A helical minibinder against CheW

A leucine jutting from a short helix marked the site on the bacterial chemotaxis protein CheW, beside a stretch of hydrophobic strand residues edged with arginines. All structures and binding outcomes here were predicted by computer, and none was measured.

Target sequence: MNNKKGADAKELLQLVTFKLGKEEYSLDILSVQEIIRHMEITRVPNAPVFVEGVINLRGRVIPVLDLRKRFGLGAEEMTAQARIIVVDIGSKTVGFRVDSVSEVLRLDADKVEPPPTLTSSIGSEYIKGVGKLDERLIILLDVAHVLTSIEKESLNEVSKAVA

Starting binder: SQEERDIAMMKIQLERMKELYEGGDFSDEVQDKMSYYYRRANKYAKANQIKEAMDLIEEAMEVLIKWLQRN

This is the structural model for those sequences.
Amino acid sequence: MNNKKGADAKELLQLVTFKLGKEEYSLDILSVQEIIRHMEITRVPNAPVFVEGVINLRGRVIPVLDLRKRFGLGAEEMTAQARIIVVDIGSKTVGFRVDSVSEVLRLDADKVEPPPTLTSSIGSEYIKGVGKLDERLIILLDVAHVLTSIEKESLNEVSKAVA
Amino acid sequence: SQEERDIAMMKIQLERMKELYEGGDFSDEVQDKMSYYYRRANKYAKANQIKEAMDLIEEAMEVLIKWLQRN
Repeated sequence: MNNKKGADAKELLQLVTFKLGKEEYSLDILSVQEIIRHMEITRVPNAPVFVEGVINLRGRVIPVLDLRKRFGLGAEEMTAQARIIVVDIGSKTVGFRVDSVSEVLRLDADKVEPPPTLTSSIGSEYIKGVGKLDERLIILLDVAHVLTSIEKESLNEVSKAVA
Repeated sequence: SQEERDIAMMKIQLERMKELYEGGDFSDEVQDKMSYYYRRANKYAKANQIKEAMDLIEEAMEVLIKWLQRN
């Protein structure tokens, strides 16, 4: 096998893209375990504000995050296009509630710019970079850093409280 | 290594997607396409052919997303 790490960094990224409001975000395709229609979420008392609750996905209790709240974006009404993206964020599986899922696309890693240095908001820690595709700006999420270690531990408690 | 992590992630992803298309309410056409792409991706992943596996995962994901946009 060739040096996979170096080759991947210099070749195409394969991304799943999705919308939060008018902004387009993306995840590395290998981080996405599955994508499902929105389903009723069981609220969990005392969960962090950005945790909508949990779902029971074929016997697995998965916490569902509201990414708008996580990133400090405005609240909007959920539409029939809402989806849950089930994501591996390291040692945990979580669901991301998103406004819609757009597509799978390929993007040259060379077309990814680092996040703006002027952005000091909490959201910049979650961003691996910004890709340009024609007239679109696509924000690449760093799934491993969407939650801090303390927040990941909180999700363990949320899942146990319902199971 | 990154390659080992990618393979581990692929195996988990393929297992979850298999559960999805076997248990979902997809049309026969969509289920057959997803099943075909994921079966072949699993074969490549077991052979450590990462690029080929990722391309097939991409195809299966495209089928799923298009179905979700209509349903």

The binder's helix 1 ran from that leucine, target L30, toward target Q33, E34 and R58, while helix 3 lay across target I29, I35 and V101 to R106. Each round mutated the parent, meaning the best design so far, and was compared with it.

Round 1. I65M replaced a helix 3 isoleucine that packed against target I35, V101 and E103. Computed binding went down sharply. The variant could not be placed with confidence, but a compact, branched side chain may suit these strands better than a longer, flexible one.

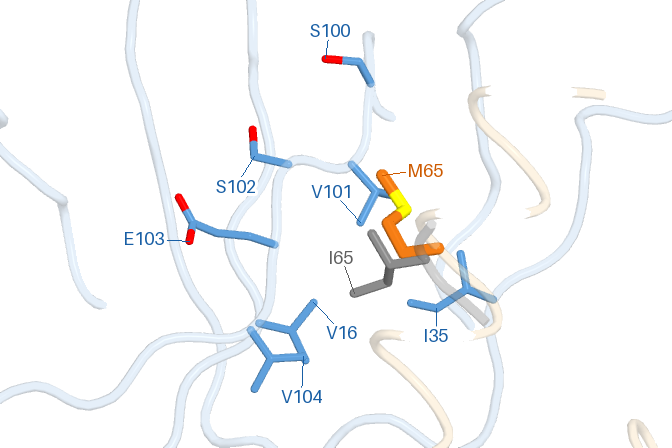
I65M overlaid on the parent's pose near target I35, V101 and E103, with the old side chain gray, the new one orange and target residues blue. Only one of the repeated predictions is pictured each time, with dashes for its possible hydrogen bonds; the text goes by what most predictions agree on, which may be fewer bonds.

Round 2. M17F changed a helix 1 methionine that rested on target E34. It was predicted to destabilize the complex greatly. No reliable pose emerged; perhaps a rigid ring could not fit where methionine could bend.

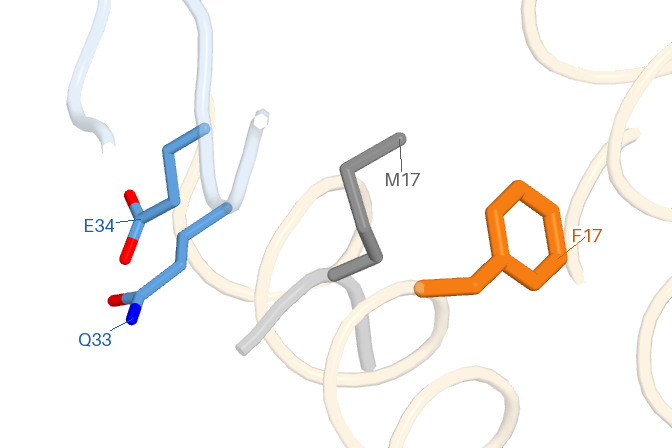
M17F beside target Q33 and E34.

Round 3. Q13L/I65N altered both contacting helices. Binder Q13 had hydrogen-bonded to the backbone of target I29 and V32, and I65 had covered target I35, V101 and E103. Computed binding fell steeply, leaving no dependable pose. Leucine cannot make those side-chain hydrogen bonds and asparagine is polar for a hydrophobic patch, so either could have been responsible.

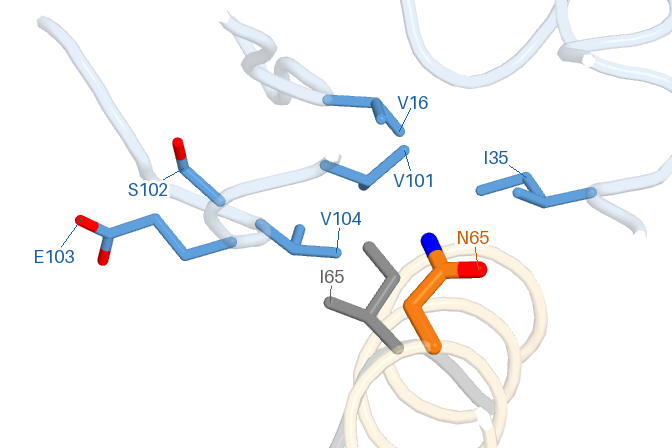
I65N overlaid on the parent's pose near target I35, V101 and E103.

Round 4. L68E put an acid late in helix 3, where leucine had packed on target I35 and R83 and bonded to R83 through its backbone. Computed binding went down. The glutamate kept the I35 contact and backbone bond, but lost the R83 packing without gaining a salt bridge. Hydrophobic contact probably mattered more here than a matching charge.

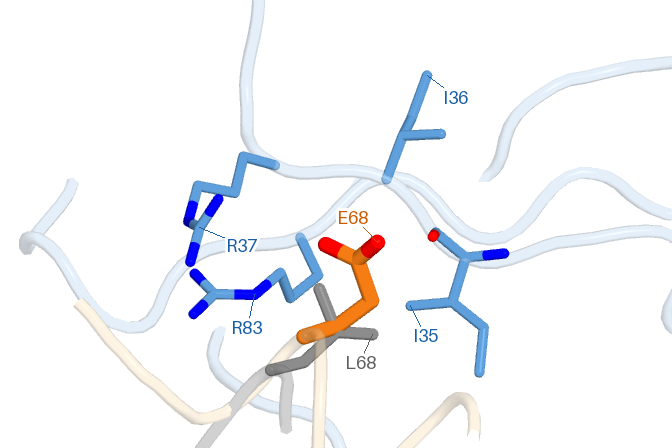
L68E with target I35, R37 and R83.

Round 5. E62K/L64E changed two helix 3 residues: E62 had only grazed target V104, and L64 had leaned on target I35. The pair was predicted to destabilize the complex severely. K62 packed on V104, while E64 hardly reached I35 and binder M61 also lost touch with it. A charge beside this hydrophobic patch was a plausible cause, though neither mutation was tried alone.

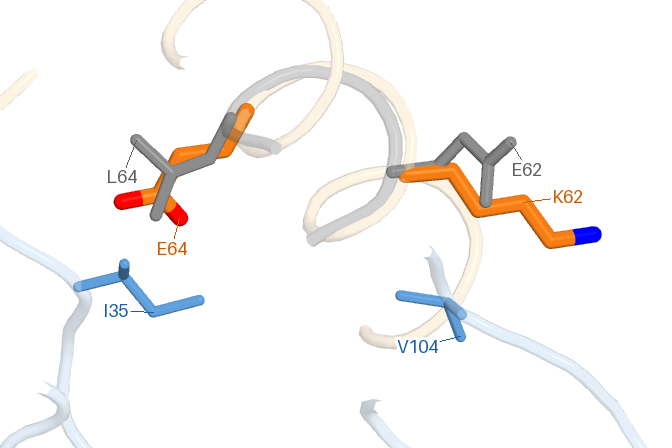
E62K/L64E with target I35 and V104.

Round 6. E62K/R70Q combined the same swap near target V104 with a change at binder R70, which had no lasting target contact. Computed binding went up, and this became the parent. K62 packed on V104, presumably through its long hydrocarbon stem, while Q70 stayed clear of the target. The credit could not be divided, but the result made L64E the likelier source of the previous loss.

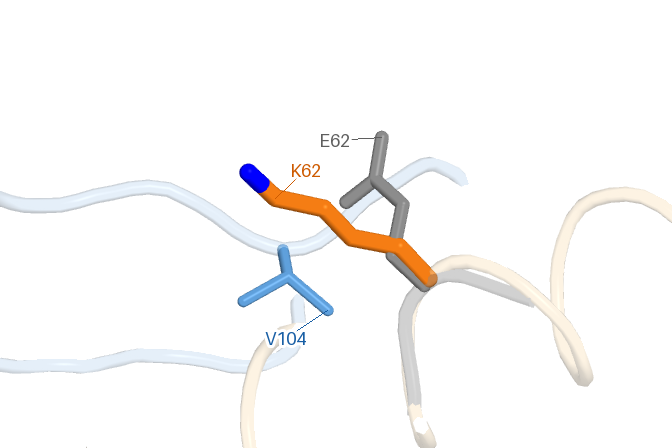
E62K beside target V104.

Round 7. N42L altered a helix 2 residue that had no steady contact with CheW. A large drop in computed binding followed. The leucine made none either, yet binder D6 and M9 left target L30, and Q13 lost its bond to target I29. The effect was presumably indirect, perhaps through the packing of the binder's helices.

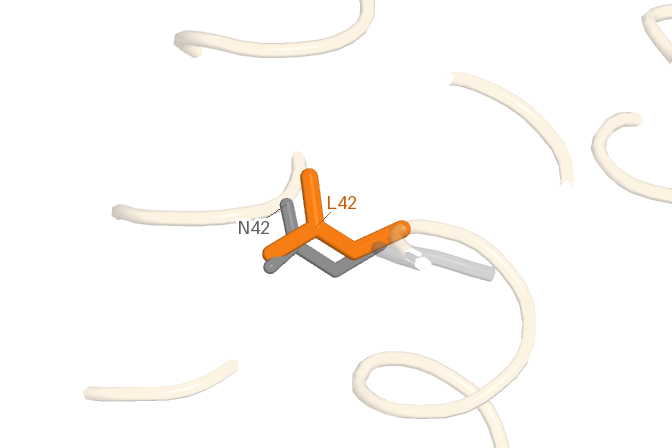
N42L, with no target residue close enough to draw.

Round 8. R16K/K62E replaced a helix 1 arginine that packed on target Q33 and R60, and reverted the lysine lying on target V104. Computed binding went far down. K16 kept Q33 and remained near the like charge of R60 without packing on it, while E62 still touched V104. Lost R60 packing may have contributed, but this round could not separate the mutations.

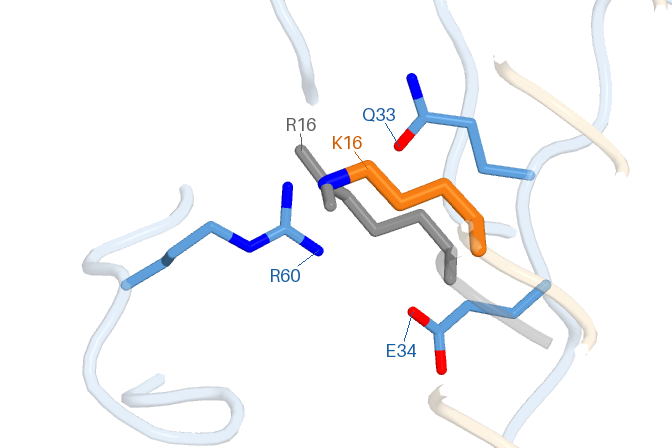
R16K with target Q33, E34 and R60.

Round 9. F26V shrank a binder loop residue that lacked any persistent target contact. It was predicted to stabilize the complex and was carried forward as the new parent. Valine also stayed off the target, binder D25 lost its salt bridge to target R37, and M61 and L64 lost contact with target I35. These changes did not explain the gain.

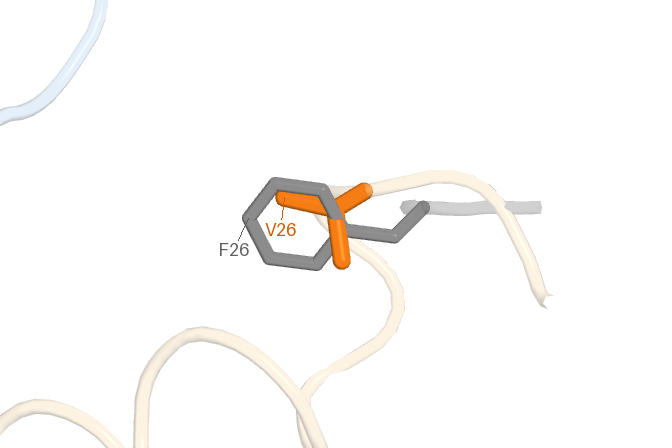
F26V, with no target residue near enough to show.

Round 10. L20S swapped a helix 1 leucine lying against target E34 for a small polar residue. Computed binding declined. Serine still touched E34 and added a hydrogen bond to it, but binder M17 came away from E34, and E19 stopped packing on target R58 and sat near E34's like charge. The new bond apparently did not make up for leucine's bulk.

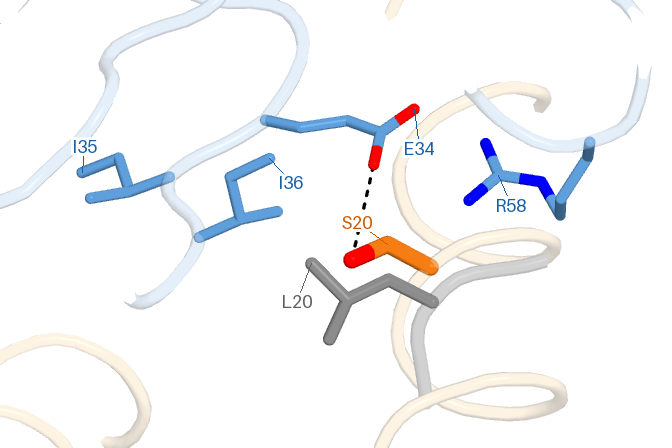
L20S among target E34, I36 and R58.

Round 11. Q13F/Q69K replaced two binder glutamines. Q13 had bonded to the backbone of target I29 and V32 and packed on Q33; Q69, in helix 3, had bonded to the backbone of target V101 and S102. The prediction was a strongly destabilized complex. F13 merely packed on target L30, which binder D6 and M10 left, and K69 kept only the S102 bond. Lost backbone bonds at either end could account for this.

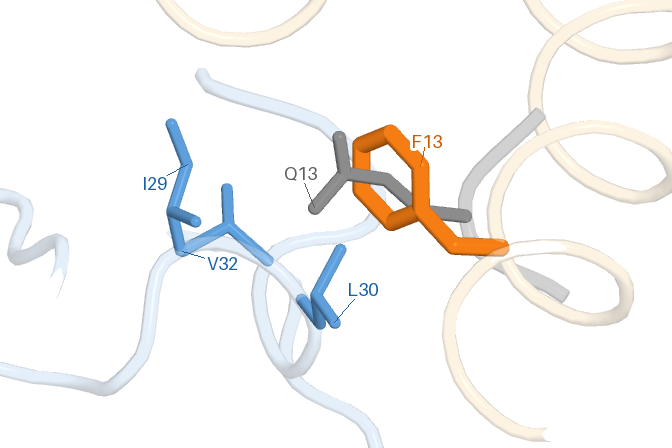
Q13F near target I29, L30 and V32, with the parent overlaid on the new pose.

Round 12. E58R reversed a helix 3 charge. The glutamate had hydrogen-bonded to target Q14, packed on V104 and R106, and formed a salt bridge with R106. Computed binding dropped heavily. The arginine kept the bond and the packing and also reached target I29, but put a positive charge next to R106. Repulsion was the likely cause.

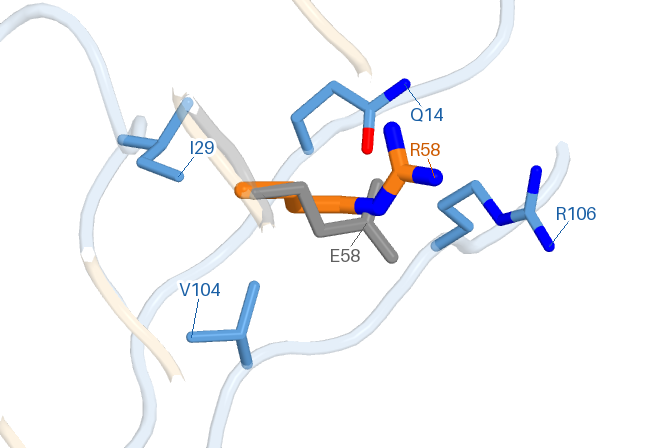
E58R with target Q14, I29, V104 and R106.

Round 13. R16K, now alone, changed the binder arginine lying against target Q33 and R60. This was predicted to destabilize the complex markedly, and no trustworthy pose was found. Since lysine keeps the charge, arginine's reach or flat guanidinium group, which can stack on another arginine, probably mattered. This mutation may have been enough to explain round 8.

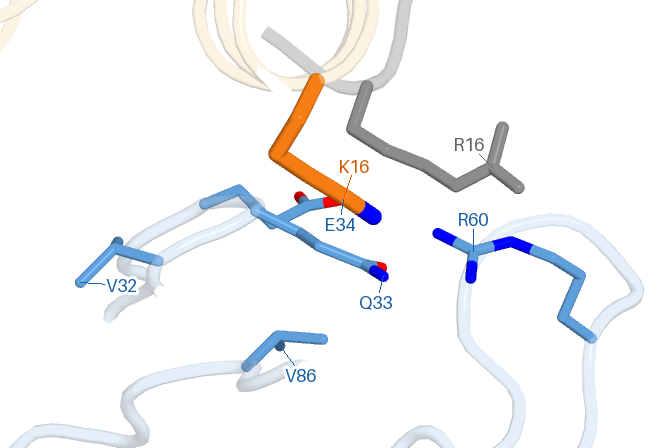
R16K overlaid on the parent's pose near target Q33 and R60.

Round 14. E58Y placed an aromatic ring where glutamate had engaged target Q14, V104 and R106. Computed binding was essentially unchanged, and the parent was kept. Tyrosine packed on target Q14, V104, L105 and R106 and hydrogen-bonded to the V104 backbone. These contacts seemed to offset the missing salt bridge, suggesting that round 12 reflected the added positive charge more than the lost acid.

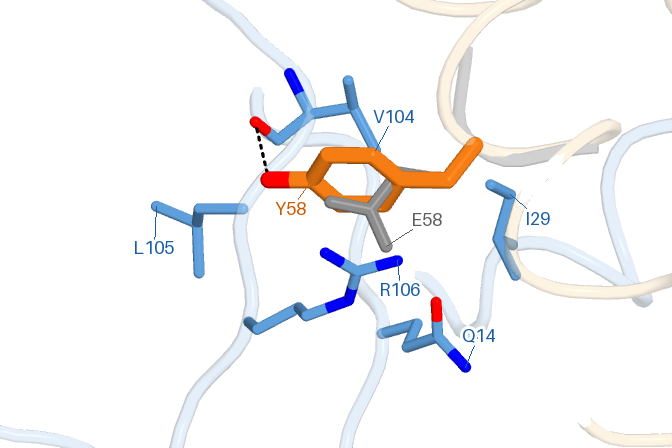
E58Y with target Q14, V104, L105 and R106.

Round 15. Q13H changed only the glutamine that bridged the backbone of target I29 and V32 and touched Q33. Computed binding went down. Histidine kept the V32 bond and packed on target L30, but lost I29 and Q33. Glutamine's flexible amide apparently matched this backbone better than a ring did.

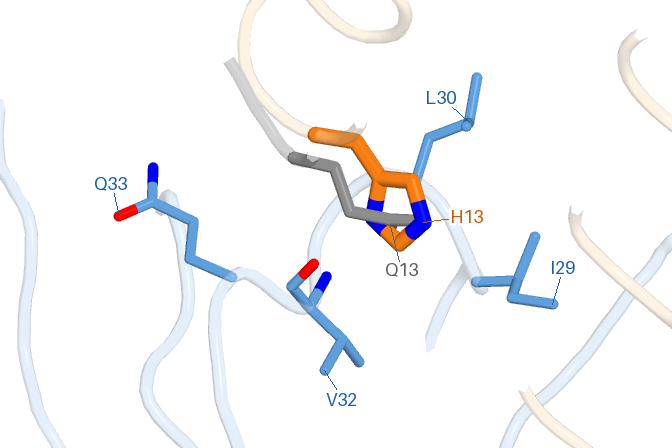
Q13H among target I29, L30, V32 and Q33.

Round 16. Q13E/Q69R put charges in place of the glutamines bonded to target I29 and V32, and to V101 and S102. The complex was predicted to be far less stable. E13 lost both bonds and lay near the like charge of target D88, while R69 held only S102. Glutamate lacks the amide's hydrogen-bond donor, a plausible reason, though the two effects were not separated.

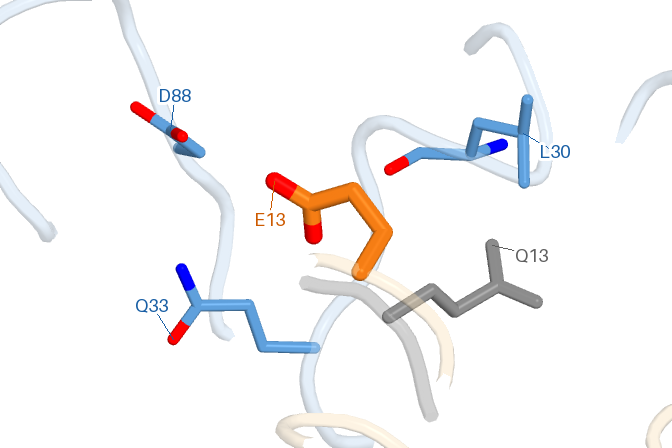
Q13E near target L30, Q33 and D88, with the parent overlaid on the new pose.

The best design came from round 9 and carried F26V/E62K/R70Q. Its computed binding was far above that of the starting binder, with a confidently modelled interface.

Final binder: SQEERDIAMMKIQLERMKELYEGGDVSDEVQDKMSYYYRRANKYAKANQIKEAMDLIEEAMKVLIKWLQQN

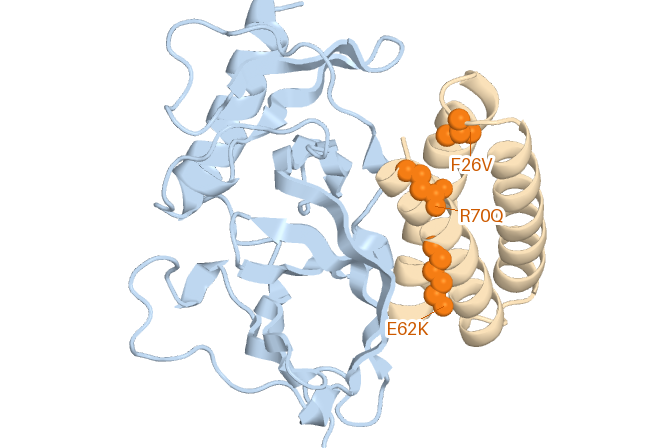
The final complex, with CheW pale blue, the binder pale orange and the mutated side chains as orange spheres.

On helix 1, the predictions favored glutamine at 13 for the backbone of target I29 and V32, arginine at 16 against target Q33 and R60, and methionine at 17 and leucine at 20 over target E34. Binder D6, M9 and M10 covered target L30 but were not varied.

On helix 3, they favored hydrophobic side chains around target I35, notably isoleucine at 65 and leucine at 68. Position 58 accepted glutamate or tyrosine beside target R106. Lysine at 62 on target V104 and glutamine at 69 on the V101 and S102 backbone belonged to the best design, though neither was tested alone. The untested M61 sat among target V16, I29, V32 and V104.

The predictions disfavored acids beside target I35, a positive charge facing target R106, rings at binder 13 or 17, and even the conservative-looking R16K and I65M. Away from the interface, they preferred valine at 26 and asparagine at 42.